# Substitutions in a minibinder against a DUF86 domain-containing protein

Target, a DUF86 domain-containing protein from Actinomycetota: MRNDRDRLLDMVEMCDLLIAHASDPDVLATDPVVQAAAQRWIEVLGEAASHLSDQLRSAHPEIPWREIVGTRVILAHAYFHIDQDIIGDLVQRDIPALRRQLQQVLDNDQSD

Starting minibinder: SPDEELEETIEAVQEEMEAAQEEVKEKLKEKREQEKAAAEDEDVEPPPEHLILELLDELLKVQQKGLKIIKKAEKKYAKAKGLPIQ

Predicted starting complex, target first:
Amino acid sequence: MRNDRDRLLDMVEMCDLLIAHASDPDVLATDPVVQAAAQRWIEVLGEAASHLSDQLRSAHPEIPWREIVGTRVILAHAYFHIDQDIIGDLVQRDIPALRRQLQQVLDNDQSD
Amino acid sequence: SPDEELEETIEAVQEEMEAAQEEVKEKLKEKREQEKAAAEDEDVEPPPEHLILELLDELLKVQQKGLKIIKKAEKKYAKAKGLPIQ
Repeated sequence: MRNDRDRLLDMVEMCDLLIAHASDPDVLATDPVVQAAAQRWIEVLGEAASHLSDQLRSAHPEIPWREIVGTRVILAHAYFHIDQDIIGDLVQRDIPALRRQLQQVLDNDQSD
Repeated sequence: SPDEELEETIEAVQEEMEAAQEEVKEKLKEKREQEKAAAEDEDVEPPPEHLILELLDELLKVQQKGLKIIKKAEKKYAKAKGLPIQ
């Protein structure tokens, strides 16, 4: 119960960092520090989701938990890297929607 | 040669990954066009929420499959060269 809340707060924090620092596609495309930070924040987002209880995840099937947990492997080995255009679209489109949904989960859990 | 076999395997996997990334980028372009159309016409359905997370998940699966192939090829290479296998 307490671990789920802490993990949700971690996820919201990662979303906030991505939105605040990686939303400008020109910065993301040209700044290797921002590129590395964004991928690390996405990795941490996925790791936090992987530690959520099955009970919490089952209660909120509208959130794509499996896909989010999958992001913990985004820091690929030397053979691969994910195109920054894809990362940029993620930060501009899906991350704000996810942040909103996570906040709703936190707000509802607090009411209960 | 073992060297050529390993390099060819790595290149084939990298090409598959690049092709998968190009497909994802094309779907993202379609998403942006669908969003614009839905904003101009309420009869047009907007794209699914979290579509990019779904596409990224598919891409990461291609990446993991490719890494397994490369790791197997690296073990074969190490055995052929008398090197330690990890």

All structures and binding outcomes here are predictions from a modelled interface, not measurements.

## L53F

What happens when binder L53, in helix 2, becomes phenylalanine?

Result: The candidate ranks about the same, so leucine stays. The ring keeps leucine's contacts with target I68, L90 and D94 and reaches further, to L45, I95 and L98 among others. The contacts do not explain why this brings no gain.

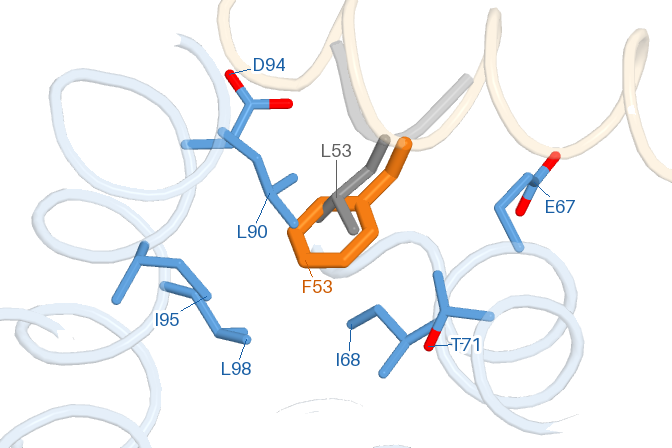
L53F near target I68, L90 and D94, with the old side chain gray, the new one orange and target residues blue. Only one of the repeated predictions is pictured each time, with dashes for its possible hydrogen bonds; the text follows the consensus of the predictions, so the two can differ.

## E35V

How does valine fare in place of binder E35, in helix 1?

Result: The substitution is predicted to diminish binding greatly and is dropped. Glutamate forms a salt bridge with target R93, which valine cannot make. That loss may be responsible, but this candidate's placement on the target is too uncertain to tell.

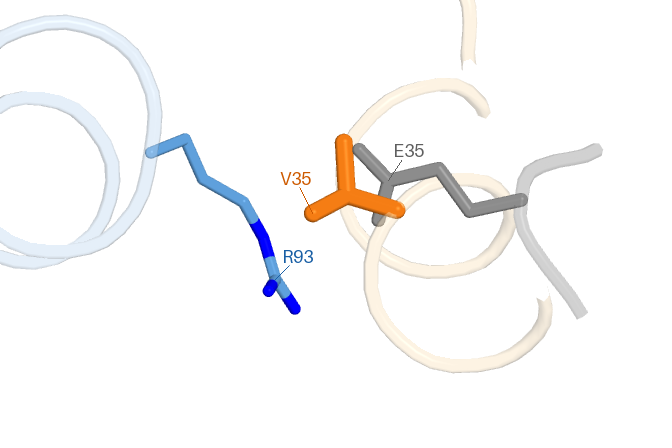
E35V laid onto the earlier design's pose, beside target R93.

## E54N

What if binder E54, in helix 2, becomes asparagine?

Result: Predicted binding is essentially unchanged, and glutamate remains. Either side chain only grazes target E67, suggesting that charge matters little at this peripheral position.

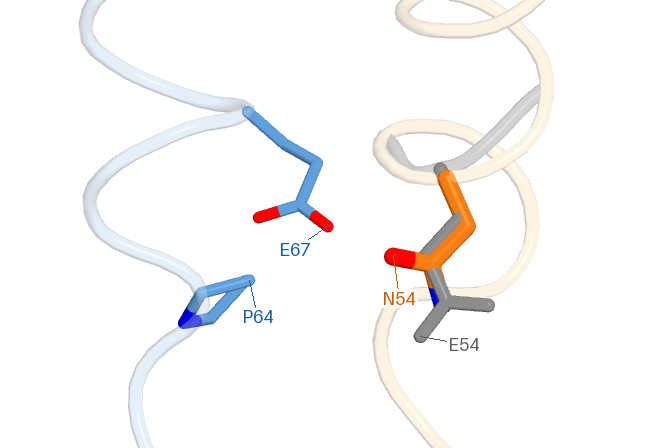
E54N with target P64 and E67.

## Q21L

What does leucine do in place of binder Q21, in helix 1?

Result: The modelled interface deteriorates, so glutamine stays. It hydrogen-bonds to the backbone of target H81 and D83 and rests against I82 and I86, whereas leucine only contacts D83. This target loop probably needs a polar partner for its exposed backbone.

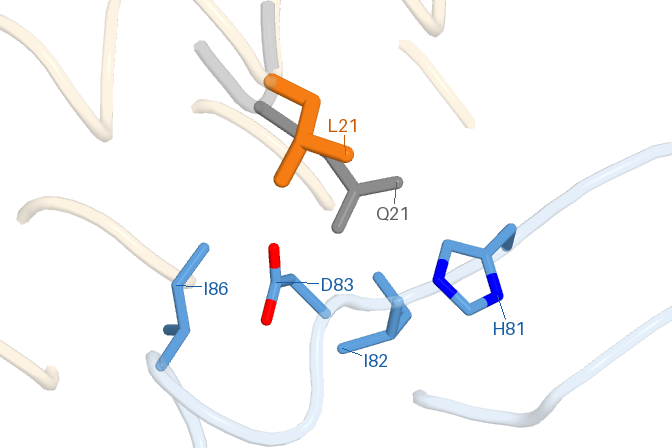
Q21L with target H81, I82, D83 and I86.

## I52T

How does the design respond when binder I52, early in helix 2, becomes threonine?

Result: It is predicted to bind better and becomes the best design so far. Threonine gives up contact with target R93 but still touches L90, retains the backbone hydrogen bond to D94 and adds a hydrogen bond to D89. Binder K31 also gains a salt bridge to target D89. A small side chain with a hydroxyl seems to suit this partly acidic patch.

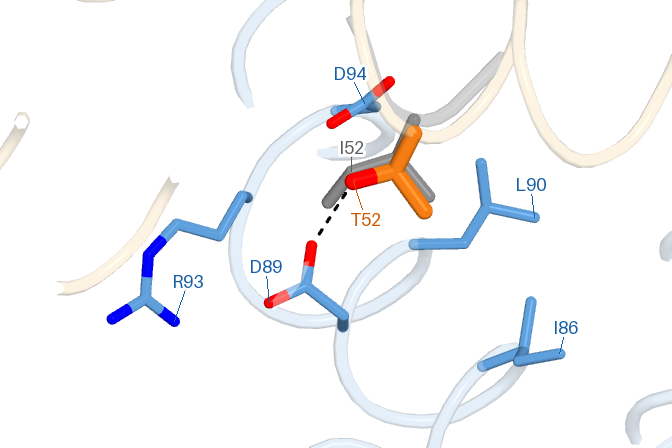
I52T with target D89, L90, R93 and D94.

## L53F alongside T52

With T52 in the binder, what does L53F do next door?

Result: The ranking again hardly moves, and leucine is retained. Phenylalanine reaches target L45, T71, I95 and L98 while losing E67. Leucine may already supply all the useful hydrophobic contact here.

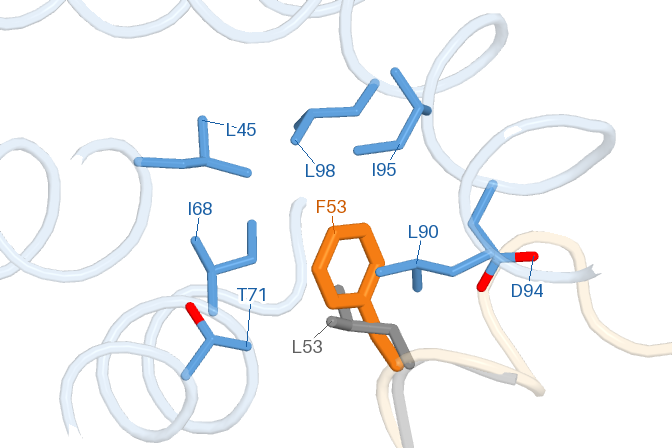
L53F with target L45, T71, I95 and L98.

## D57Y

What follows from replacing binder D57, in helix 2, with tyrosine?

Result: The substitution is predicted to boost binding and is carried forward. Aspartate forms a salt bridge with target R66 but lies near the negative E67. Neutral tyrosine lies against both, and binder K61 no longer sits close to the positive target R66. Reduced repulsion and a broad ring surface plausibly outweigh the lost bridge.

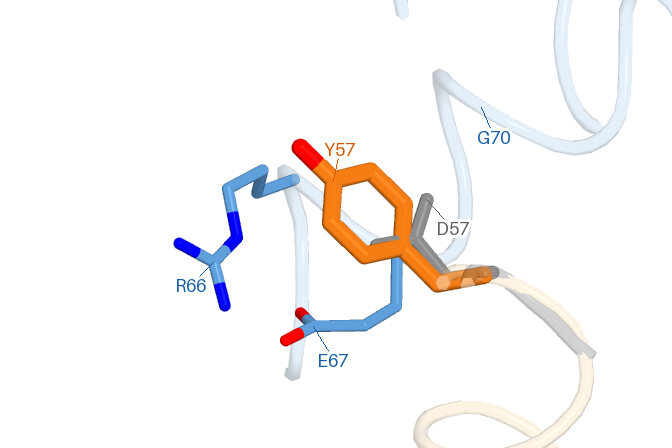
D57Y with target R66, E67 and G70.

## Q64H

How does histidine compare with binder Q64, in helix 2?

Result: The candidate ranks lower and is set aside. Glutamine touches target V73, while histidine finds no lasting contact, and binder Q63 loses its hydrogen bond to the target V73 backbone. The stiffer ring may fit poorly and unsettle its neighbour.

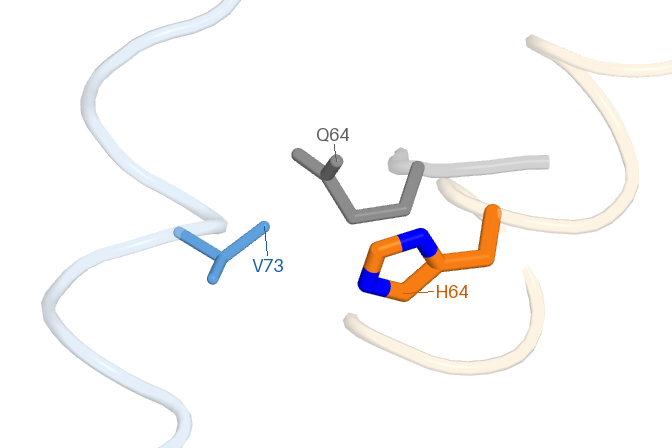
Q64H with target V73.

## H50P

What if binder H50, in the loop between the helices, becomes proline?

Result: This candidate is predicted to bind worse, so histidine stays. Histidine contacts target P64, A97 and L98 and hydrogen-bonds to Q101; proline keeps only P64. Binder E49 also loses contact with target A97. Proline's lack of a polar side chain and its restricted backbone could both contribute.

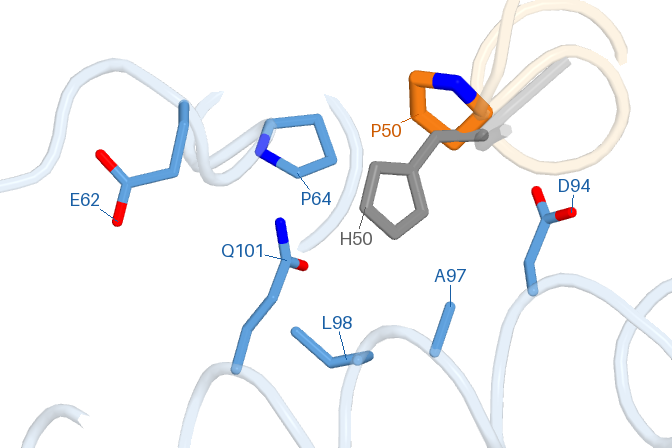
H50P with target P64, A97, L98 and Q101.

## L28F and E35D

What do L28F and E35D do together in binder helix 1?

Result: The modelled interface deteriorates, and neither is kept. Leucine's contacts with target I86 and D89 disappear, as does glutamate's salt bridge to R93, and neither replacement settles against the target. Binder Q21 loses its hydrogen bonds too. Phenylalanine may be too bulky or aspartate too short, but their effects cannot be separated.

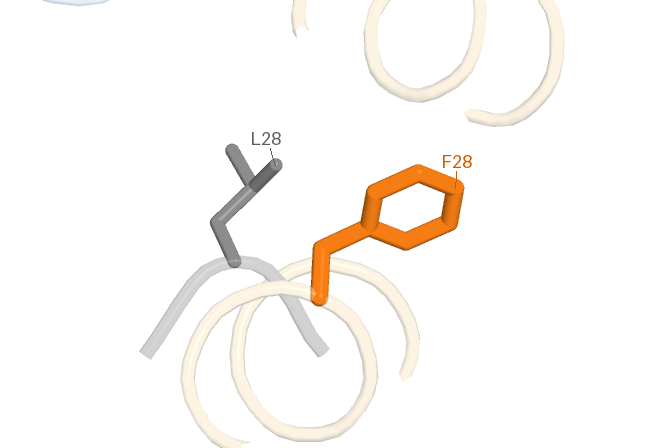
L28F, with the old binder laid onto the new pose and no target residue near enough to draw.

## Q21L and L28V

How does binder helix 1 fare with both Q21L and L28V?

Result: The pair ranks lower than the best design so far and is dropped. Leucine again forfeits the hydrogen bonds to target H81 and D83, while the shorter valine touches D89 but misses I86. Q21L ranks lower alone, so it probably contributes; valine's share is unknown.

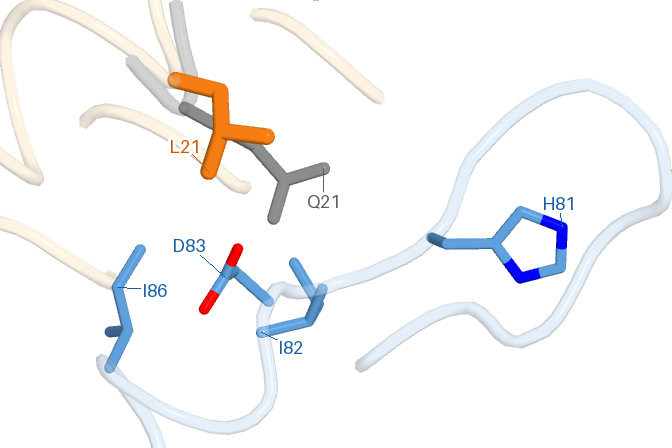
Q21L with target H81, I82, D83 and I86.

## L28N and Q63M

What comes of pairing L28N in binder helix 1 with Q63M in helix 2?

Result: Together they are predicted to diminish binding and are discarded. Asparagine hydrogen-bonds to target D89 but loses I86. Methionine touches target H81, giving up glutamine's contact with F80 and hydrogen bond to the V73 backbone. Binder I10 and Q14 also lose hold of target Y79. Either substitution could be responsible.

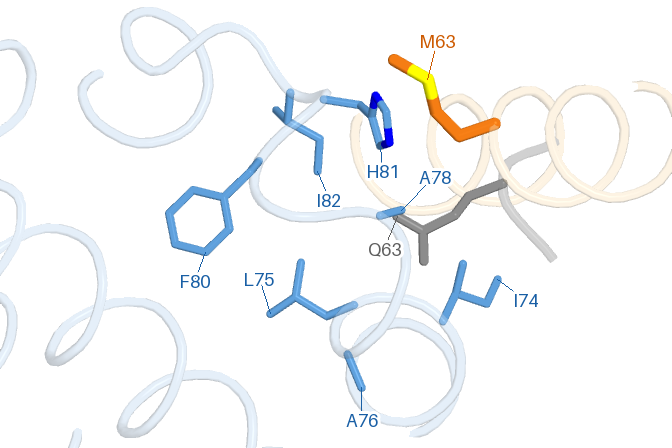
Q63M with target I74, F80, H81 and I82.

## L28I and L67E

What happens with L28I in binder helix 1 and L67E in helix 2?

Result: The modelled interface improves, making this the best design so far. Isoleucine preserves leucine's contacts with target I86 and D89, while binder position 67 trades target F80 for H77. Binder K31 gains contact with target R93, and the backbone of binder L51 hydrogen-bonds to target D94. Glutamate may suit the polar histidine, but neither substitution can be credited alone.

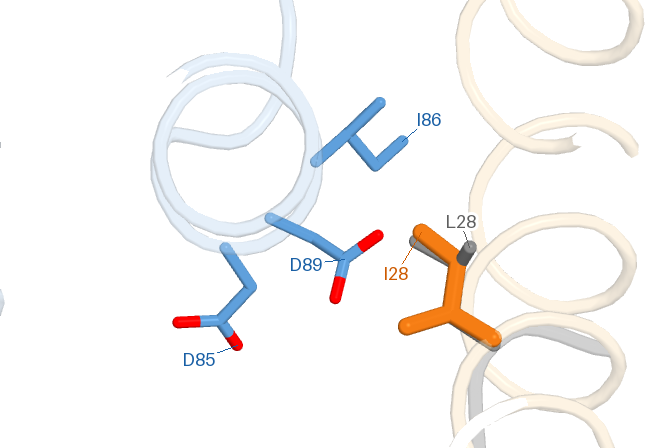
L28I with target D85, I86 and D89.

## I70V

What is the effect of valine in place of binder I70, in helix 2?

Result: The candidate ranks about level, and isoleucine stays. The smaller valine keeps target Y79 but loses F80, suggesting that the latter contact is dispensable from this position.

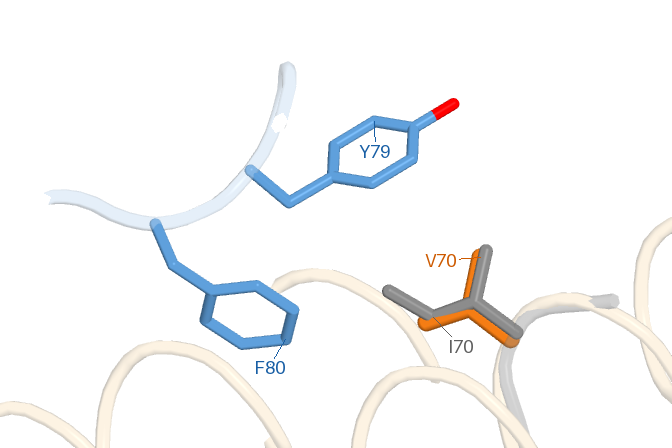
I70V with target Y79 and F80.

## K31N

What if binder K31, in helix 1, becomes asparagine?

Result: The design is predicted to bind worse, so lysine remains. It forms salt bridges with target D89 and D94 and lies against R93, whereas asparagine makes no stable contact. Engaging these acids probably takes both length and positive charge.

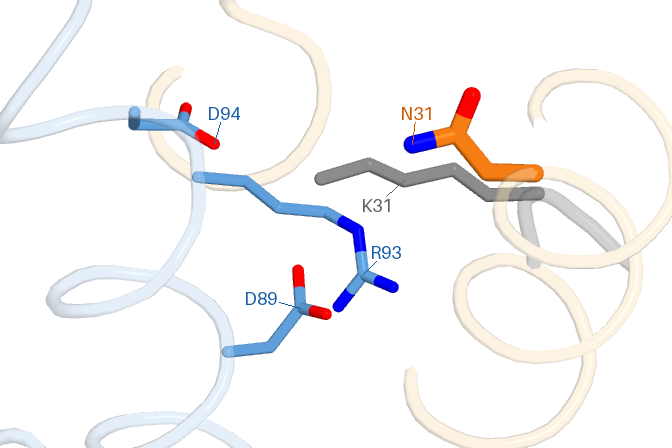
K31N with target D89, R93 and D94.

## R32H and E54P

How do R32H in binder helix 1 and E54P in helix 2 fare together?

Result: They rank lower and are not adopted. Histidine replaces arginine's salt bridge to target D89 with hydrogen bonds to D89 and R93. Proline touches target E67, as glutamate does in the best design so far. The lost charge pairing or proline's strain on a helix might explain the decline.

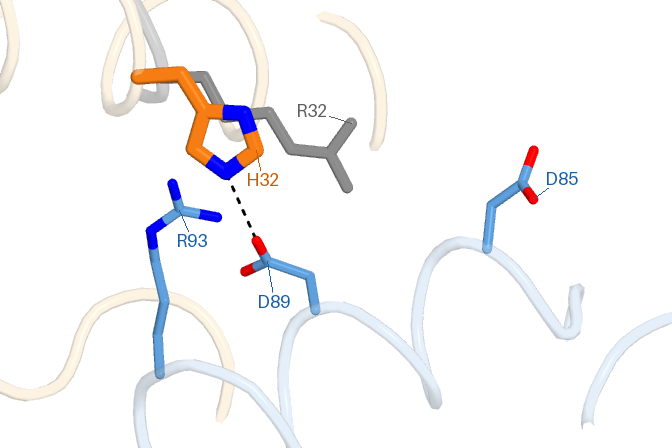
R32H with target D85, D89 and R93.

## The design with L28I, I52T, D57Y and L67E

Which candidate ranks highest overall?

The one carrying these four substitutions ranks far higher than the start, and its interface is predicted with confidence.

Final sequence: SPDEELEETIEAVQEEMEAAQEEVKEKIKEKREQEKAAAEDEDVEPPPEHLTLELLYELLKVQQKGEKIIKKAEKKYAKAKGLPIQ

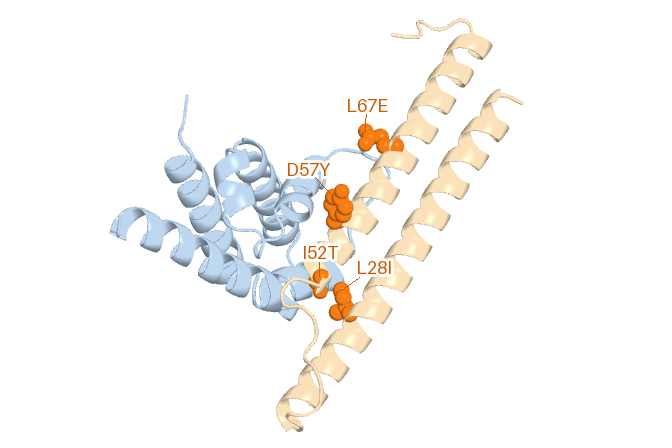
The final complex, with the target pale blue, the binder pale orange and side chains that differ from the start as orange spheres.

What does this target want from a binder?

Around target D89, R93 and D94, the predictions favor long, complementary charges at binder K31, R32 and E35, plus a small hydrogen-bonding residue at 52. Beside target R66 and E67, they prefer tyrosine to aspartate at binder position 57.

Along the target's loop, they favor binder Q21 bonding to the backbone, with binder Q64 and probably Q63 engaging target V73. Hydrophobic binder residues I10, V13, M17 and I70 cover target Y79 and F80, though only I70 is varied here. Binder position 28 appears to suit leucine or isoleucine against target I86, and 67 accepts glutamate, both judged only from paired substitutions.

The predictions argue against removing the charge at binder 31 or 35, and against leucine at 21, proline at 50 or histidine at 64. Phenylalanine at 53 adds contacts without a predicted gain in binding.